# Mutating a minibinder against a bacterial nitroreductase

The target was a bacterial nitroreductase.

Target sequence: MADPIKEASDSGWIAKHRDLYLENGEAGHMWDSAIAGGPGPIPTLLLFTTGRKSGKESIMPLIYGDIESGVVIIASKGGNPSHPGWYHNLMNQNEVKVQVKNDVYQAKTRIISGNERESVWKMMAELYPPYNDYQAATERHIPVIALERI

Starting binder sequence: QGFFSRIFSEAKEKFSKNGGSEEYKELLKEMKQIKRLVEEIVDDMIELAEDEEVDKEYKEELQGILDELNEAEDPAEYGKLFKKIDKQIIKLI

Predicted complex (target, then binder):
Amino acid sequence: MADPIKEASDSGWIAKHRDLYLENGEAGHMWDSAIAGGPGPIPTLLLFTTGRKSGKESIMPLIYGDIESGVVIIASKGGNPSHPGWYHNLMNQNEVKVQVKNDVYQAKTRIISGNERESVWKMMAELYPPYNDYQAATERHIPVIALERI
Amino acid sequence: QGFFSRIFSEAKEKFSKNGGSEEYKELLKEMKQIKRLVEEIVDDMIELAEDEEVDKEYKEELQGILDELNEAEDPAEYGKLFKKIDKQIIKLI
Repeated sequence: MADPIKEASDSGWIAKHRDLYLENGEAGHMWDSAIAGGPGPIPTLLLFTTGRKSGKESIMPLIYGDIESGVVIIASKGGNPSHPGWYHNLMNQNEVKVQVKNDVYQAKTRIISGNERESVWKMMAELYPPYNDYQAATERHIPVIALERI
Repeated sequence: QGFFSRIFSEAKEKFSKNGGSEEYKELLKEMKQIKRLVEEIVDDMIELAEDEEVDKEYKEELQGILDELNEAEDPAEYGKLFKKIDKQIIKLI
């Protein structure tokens, strides 16, 4: 029988996961998505944005997938009808800092659309199946965003 | 069934299969430990709700749940609060 204290203590806490990632990107790369209903360990990156009004740095751990031109992230906010704050910050910037494992680099953004979007969404939902539930929960066209190394 | 609701259910099942007053005392002890851990996790989620221009309502909702957890005296109320947390965590994804 599972030990609920240990299981909850071992869960992938999101801010603690971010802190681990900042300390050692190899250690933080795989995030246990079970806390959010996911399939367990999945790859994450850190997205560094600047608050569009406050000017303060925001560091957000996000699920990502690989595409030929870079990495991709999804602004799903669990199917909420509004975009996540990091998406608004990201759209207010020409360049964004990204960390994948211990590789820190600058990237430009590209909103993925059309047939490419459909293919990328399918890949991302294979990685993290709840994305399909999130899209079904909202009329919002959830942005799919490529981050391409400059 | 969400992650926190499952943890709560597993703790209840662990001790109800055994019965007895000593098992009940262990259940209460375990529930208090789980409550403290969940409070830490909710505080962690509040830390990530950084952008007050967009995420202020979400942060306030999480703070409300945390306050209810801190004030809850009856472990029976934990299940309802854990269901609320399950619904809030996906908004970080």

All structures and effects on binding described here came from computed models of the complex, and none was measured.

## 1. K35A and I41F

The first mutant combined K35A and I41F in the binder's second helix, and was predicted to be beneficial. Position 35 had no steady contact with either side chain. I41 had packed on target W13, whereas the larger F41 also reached target I35, plausibly extending a hydrophobic patch. Binder E50 gained a hydrogen bond to target S58, although D55 lost its salt bridge with target K77. Neither mutation was tested alone, and both entered the baseline, the best design so far.

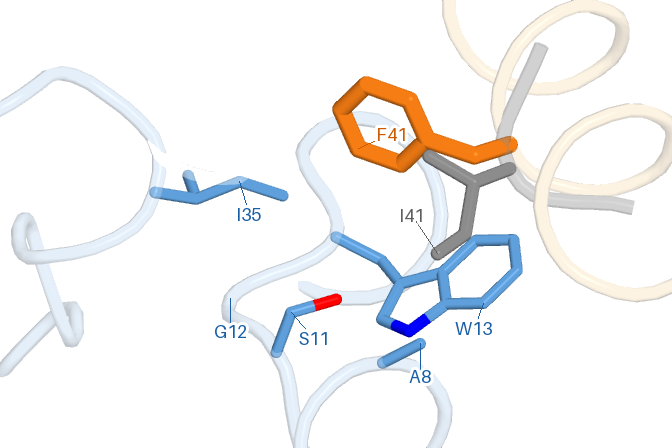
I41F beside target W13 and I35, with the old side chain in gray, the new one in orange and target residues in blue. Throughout, dashed lines are the polar contacts of just the one model drawn; the text goes by what most predictions agree on, which may be fewer bonds.

## 2. L48V and I90P

With L48V in helix 2 and I90P in helix 4, the modelled interface deteriorated. L48 had rested against target I14, A15 and R18, and the shorter valine exchanged R18 for M60. Proline preserved the contacts of I90 with target G78 and Y134, including the backbone hydrogen bond to G78. Binder E50 and D51 lost their polar links to target S58 and R52, which may have contributed. The baseline stood.

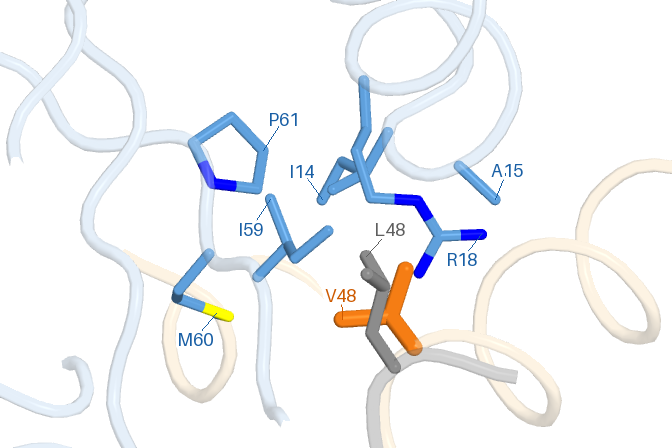
L48V among target I14, A15, R18 and M60.

## 3. I7L and I90S

Pairing I7L in helix 1 with I90S was predicted to be harmful. I7 had packed on target P4 and E7, but leucine only grazed P4. Serine kept the backbone hydrogen bond to target G78 and the contact with Y134, yet no longer packed on G78. Binder E30 and Q33 also left target I5. Thinner packing at either site could have been responsible, and both mutations were dropped.

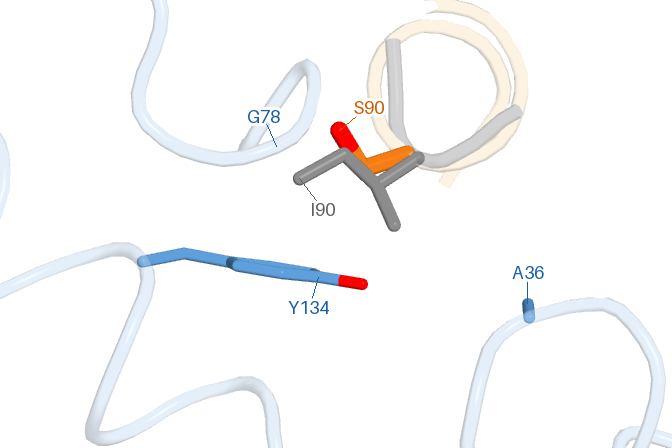
I90S near target A36, G78 and Y134.

## 4. F4I and E47F

F4I in helix 1 and E47F in helix 2 were together predicted to be strongly deleterious. F4 had packed on target I35, while E47 had touched target A15 and formed a salt bridge with R18, a pairing that phenylalanine cannot make. The mutant could not be placed reliably on the target, so its contacts and the cause remained uncertain. It was discarded.

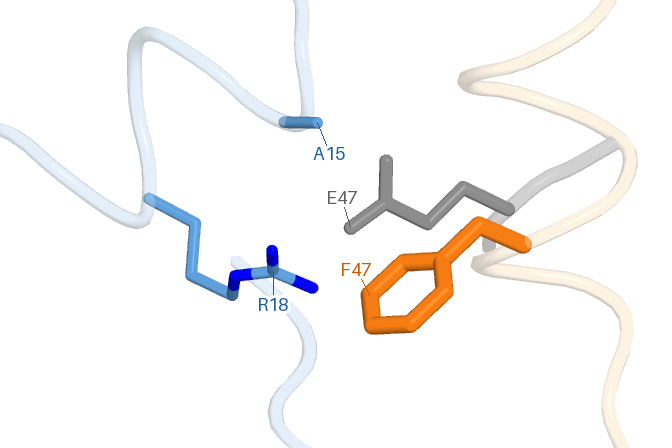
E47F beside target A15 and R18.

## 5. F4L, L48Y and D51I

The modelled interface deteriorated under F4L, L48Y and D51I. L4 lost the contact of F4 with target I35. The bulky Y48 kept target I14 but lay against M60 and P61 in place of A15 and R18. At the far end of helix 2, D51 had paired with target R52 and packed on G85, whereas isoleucine found no lasting partner. Losing polar contacts there was one plausible cost, and the baseline was retained.

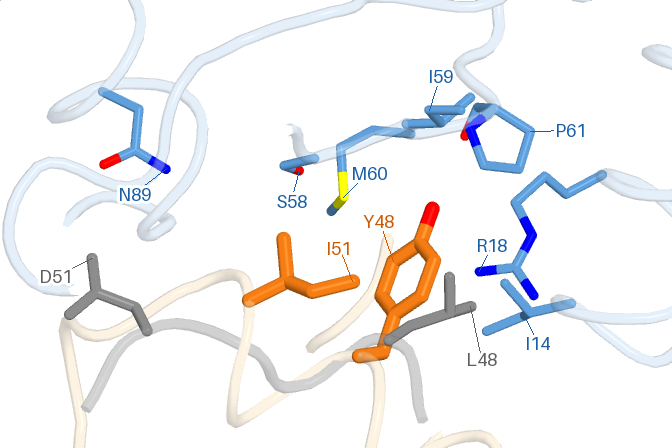
L48Y and D51I near target I14, R18, S58, M60 and P61.

## 6. K91V and L92F

Two neighboring mutations in helix 4, K91V and L92F, were predicted to be very harmful. Locally, packing grew: V91 settled on target K77, which lysine had only brushed, and F92 added target M60 to the existing I14 contact. Elsewhere, binder F4, E40 and E50 lost target I35, W13 and S58, respectively. The new side chains may have shifted the binder at the expense of the wider interface. Neither was kept.

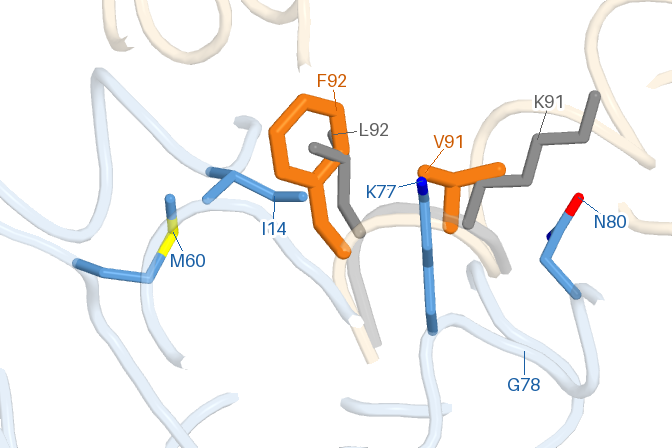
L92F and K91V with target I14, M60, K77, G78 and N80.

## 7. F4L and F41A

When F4L was combined with F41A, the modelled interface improved. Both phenylalanines had packed on target I35. Now L4 lay on target W13, and A41 kept W13 while giving up I35. Binder E10 and I34 gained contacts with target A2 and P4, although E40 and D44 left W13. Removing the rings perhaps let the helices settle differently around the tryptophan. F4L had also appeared in the harmful mutant 5, so context may have mattered. This pair joined the baseline.

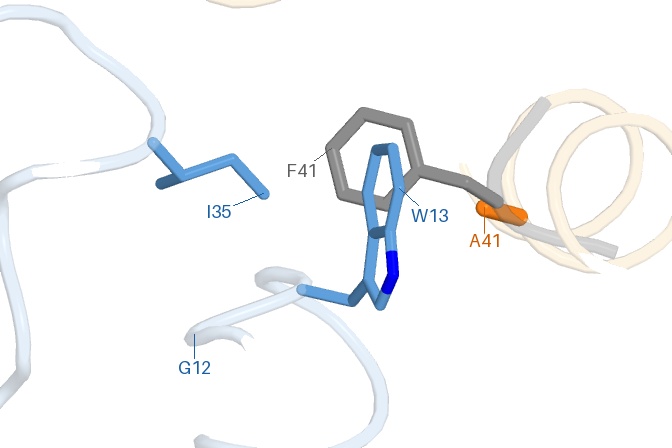
F41A beside target G12, W13 and I35.

## 8. E10K and L48I

A mutant carrying E10K in helix 1 and L48I was predicted to be deleterious. K10 replaced a like-charge approach to target E7 with a salt bridge, but lost the packing on A2. I48 exchanged target R18 for M60, as valine had in mutant 2. Binder D51 and E53 also lost salt bridges with target R52 and K53, which may have outweighed the new charge pair. The baseline stayed unchanged.

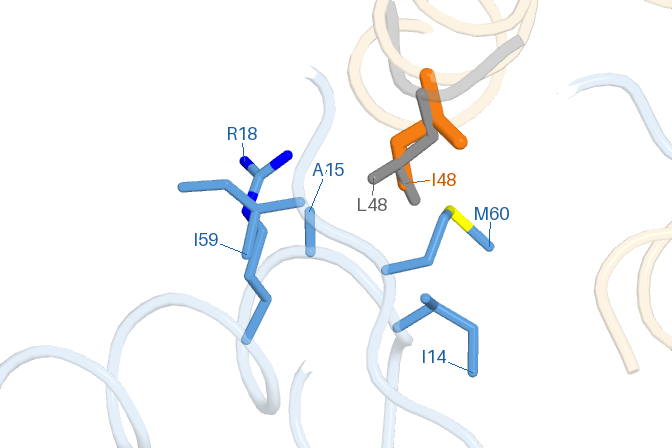
L48I among target I14, A15, R18 and M60.

## 9. E30W and L48H

The modelled interface deteriorated sharply with E30W and L48H, both in helix 2. Tryptophan kept the contact of E30 with target I5 and added P4. Histidine packed on and hydrogen-bonded to target R18, but abandoned I14 and A15. A polar ring seemed a poor substitute for leucine on that nonpolar patch, though E30W could have shared the blame. The mutant was set aside.

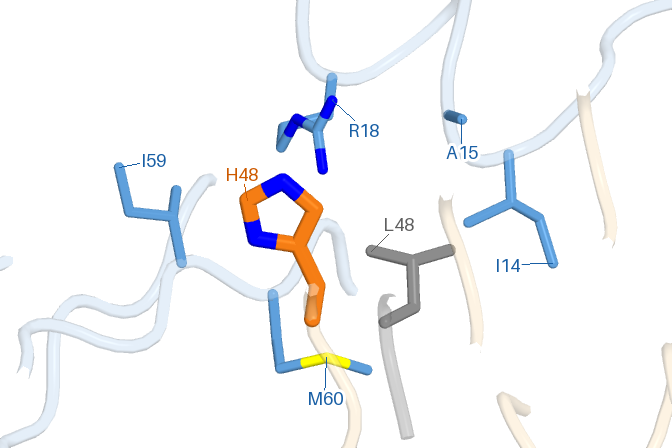
L48H with target I14, A15 and R18.

## 10. E10Y, Q33M and L48V

E10Y, Q33M and L48V were jointly predicted to be highly deleterious. In the baseline, E10 had touched target A2, Q33 in helix 2 had touched target I5, and L48 had covered target I14, A15 and R18. No trustworthy arrangement of the complex emerged for this mutant, so contacts could not explain the result. None of the mutations was adopted.

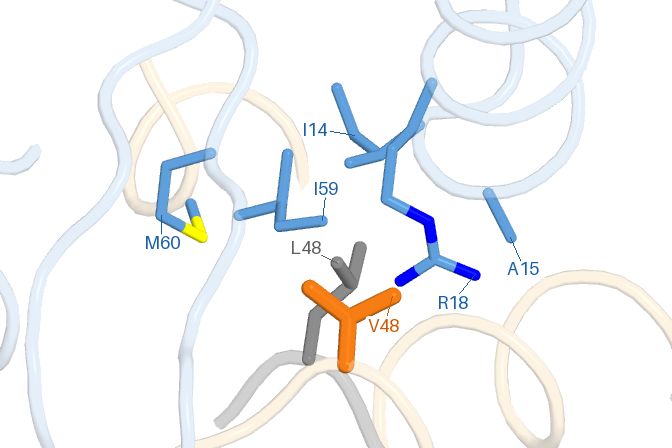
L48V near target I14, A15, R18 and M60.

## 11. E50Y and D51Q

Replacing two acids in helix 2, through E50Y and D51Q, was predicted to be severely harmful. E50 had packed on and hydrogen-bonded to target S58, while tyrosine held no stable contact. D51 had formed a salt bridge with target R52 and packed on G85, while neutral glutamine merely skimmed S58. Binder V54 and D55 picked up target H88 and K77, apparently too little to compensate. The baseline kept both acids.

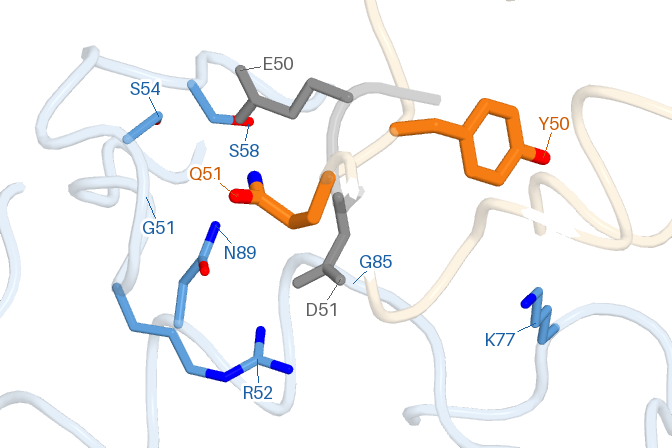
D51Q and E50Y near target R52, S58 and G85.

## 12. I7L, E52N and V54Y

With I7L, E52N and V54Y, the modelled interface improved. L7 covered the same target residues as I7, namely P4, E7 and A8. At the end of helix 2, E52 had lacked a steady partner. N52 hydrogen-bonded to target S58 and the I59 backbone, packed on M60, and bonded through its own backbone to N89. An amide suits such a site because it both donates and accepts hydrogen bonds.

In the following loop, V54 had scarcely reached the target, but Y54 spread across target M60, K77, P84, G85 and W86. Binder E53 also gained hydrogen bonds with target R52. This newly engaged region probably explained the gain, although no mutation was isolated. All three entered the baseline.

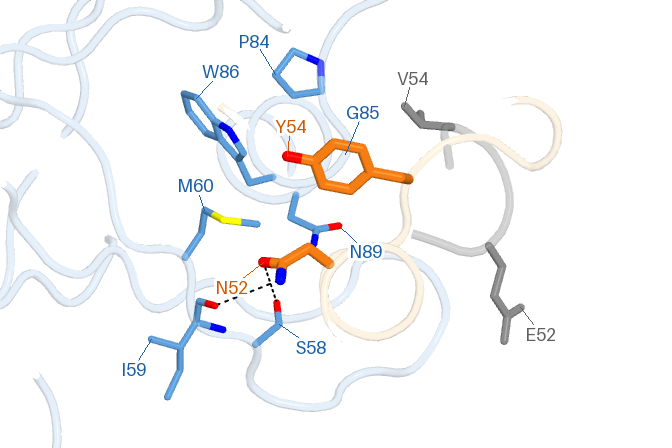
V54Y and E52N against target S58, I59, M60, P84, G85, W86 and N89, with the old binder laid onto the new pose.

## 13. I34L, L37I and D43N

Three conservative mutations in helix 2, I34L, L37I and D43N, were predicted to be neutral. L34 kept target I5 but lost P4, while I37 added target I5 to the A8 and S9 contacts of L37. Position 43 had no regular partner before or after. The nonpolar contacts seemed simply to have been redistributed, and the baseline was not replaced.

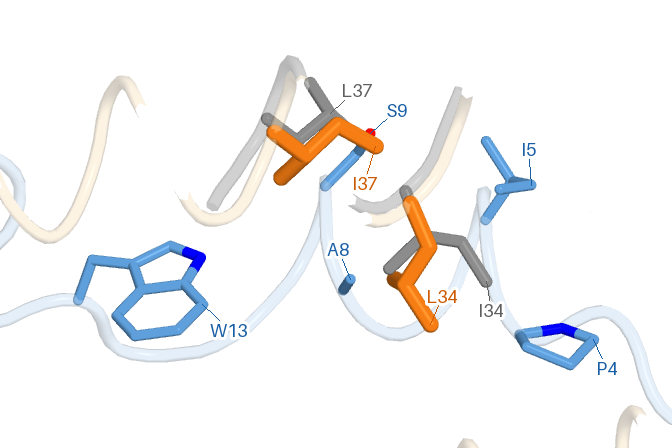
L37I and I34L along target P4, I5, A8 and S9.

## 14. K14R and Q63E

K14R in helix 1 and Q63E in helix 3 left the modelled interface about as good as before. Arginine reached target M1, where lysine had made no steady contact, and position 63 remained unengaged. Binder F3 gained target E7 and A8 while L7 lost E7. These exchanges around the target's N-terminus apparently amounted to little, and neither mutation was carried forward.

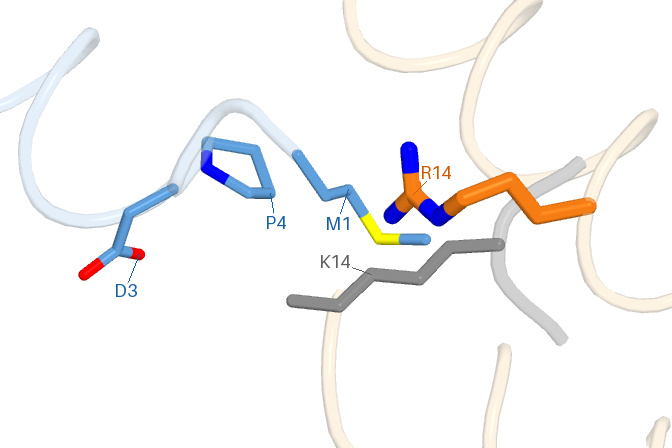
K14R near target M1, D3 and P4.

## 15. A41I and Y54V

Restoring two starting residues, with A41I and Y54V, was predicted to be strongly deleterious. I41 packed on target W13 just as alanine had. V54, however, held none of the tyrosine's contacts with target M60, K77, P84, G85 and W86, and binder N52 lost its backbone hydrogen bond to target N89. This pointed to the missing ring as the likelier cause, without excluding a cost from A41I. The baseline kept A41 and Y54.

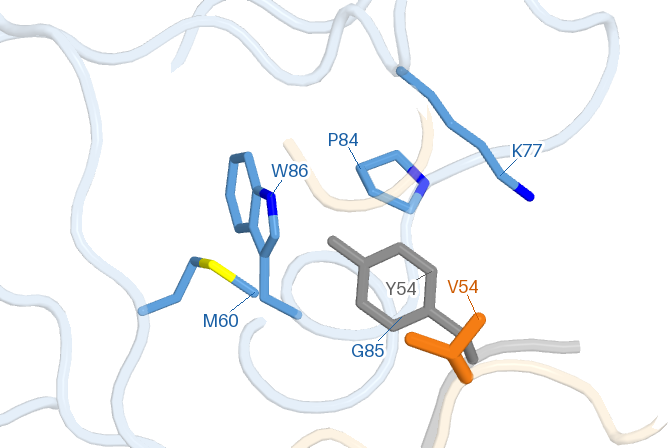
Y54V beside target M60, K77, P84, G85 and W86.

## 16. K14R and N52H

The combination of K14R and N52H was predicted to be harmless, with no clear benefit. R14 again touched target M1. H52 preserved the hydrogen bonds to the target I59 backbone and N89, along with packing on M60, and it packed on S58 instead of hydrogen-bonding to it. The site thus appeared to accept another polar side chain that could bond to I59. The baseline remained in place.

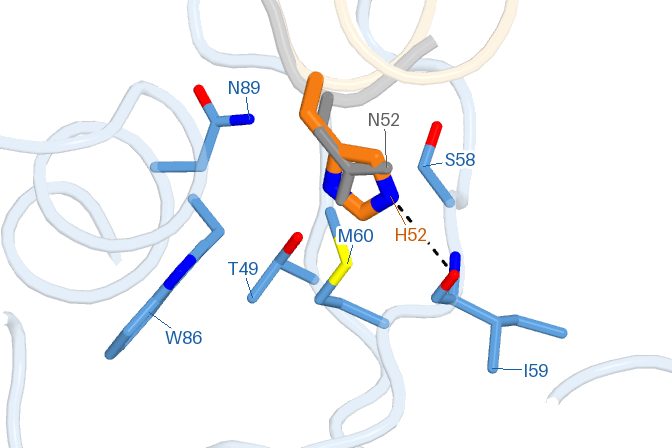
N52H among target S58, I59, M60 and N89.

## 17. E10Q and A11L

The modelled interface held level with E10Q and A11L in helix 1. Glutamine removed the like-charge approach to target E7 but hardly touched it, and leucine packed on target P4, which alanine had only grazed. Binder L37 meanwhile lost target A8. The contacts did not make clear why the local gains brought no advantage, and neither mutation was retained.

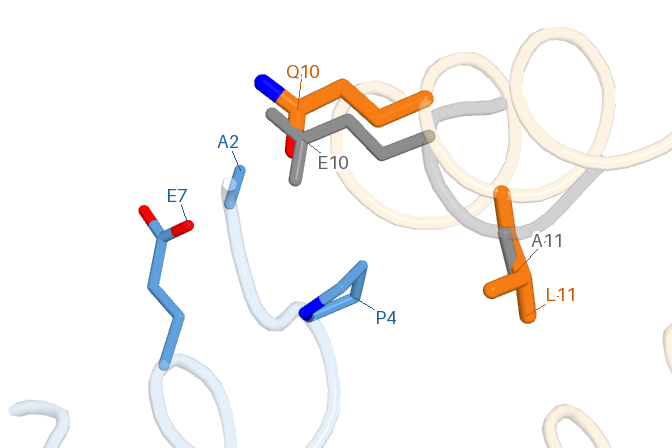
E10Q and A11L near target A2, P4 and E7.

## 18. L37I and L48V

Together, L37I and L48V were predicted to be neutral. I37 again added target I5, whereas V48 kept only target A15 and lost I14 and R18. Binder E47 gained a salt bridge with target R18, and D51 a hydrogen bond to the target I59 backbone, perhaps offsetting the lost packing. Valine at 48 was therefore tolerable here, despite its presence in harmful mutants 2 and 10. The baseline was kept.

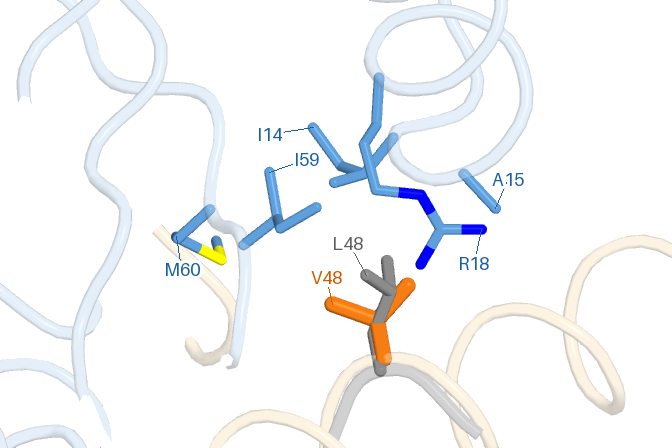
L48V beside target I14, A15 and R18.

## The final design and what the target favors

The best design was mutant 12, which differed from the start by F4L, I7L, K35A, I41A, E52N and V54Y. Its modelled interface was far better than the original and was predicted with confidence.

Final binder sequence: QGFLSRLFSEAKEKFSKNGGSEEYKELLKEMKQIARLVEEAVDDMIELAEDNEYDKEYKEELQGILDELNEAEDPAEYGKLFKKIDKQIIKLI

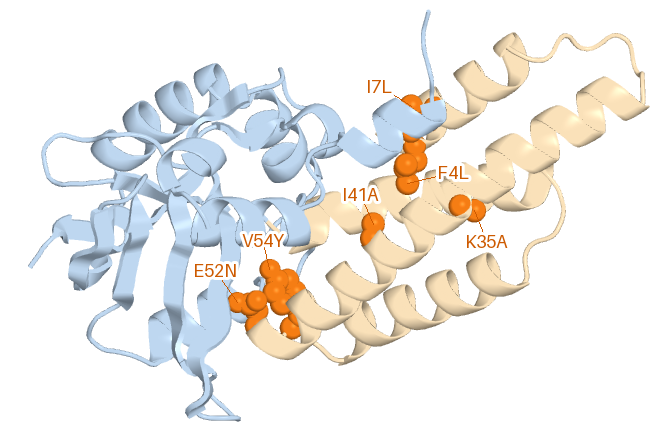
The whole final complex, with the target in pale blue, the binder in pale orange and side chains that differ from the start as orange spheres.

The predictions favored anchoring the end of binder helix 2 and its loop. That meant a large aromatic residue, tyrosine, at 54 against target M60, K77 and P84 to W86, and asparagine or histidine at 52 to bond to the target I59 backbone. Acidic E53 and D55 complemented target R52 and K77.

Elsewhere, the models mostly favored moderate nonpolar side chains. Binder L7, I34 and L37 covered the target's N-terminal helix, with leucine and isoleucine apparently interchangeable at 34 and 37. L4, A41 and I89 met target W13, where the pairing of L4 and A41 outperformed two phenylalanines. Leucine was the safest choice at 48, against target I14, A15 and R18. In helix 4, I90 packed on target A36, G78 and Y134, and L92 on target I14.

Because mutations always came in groups, the warnings applied to combinations. The predictions disfavored mutants that shrank Y54, put a ring at 48, replaced I90 with proline or serine, altered 91 and 92 together, or stripped the acids from 47, 50 or 51. Extra contacts around the target's N-terminus brought no clear predicted gain by themselves.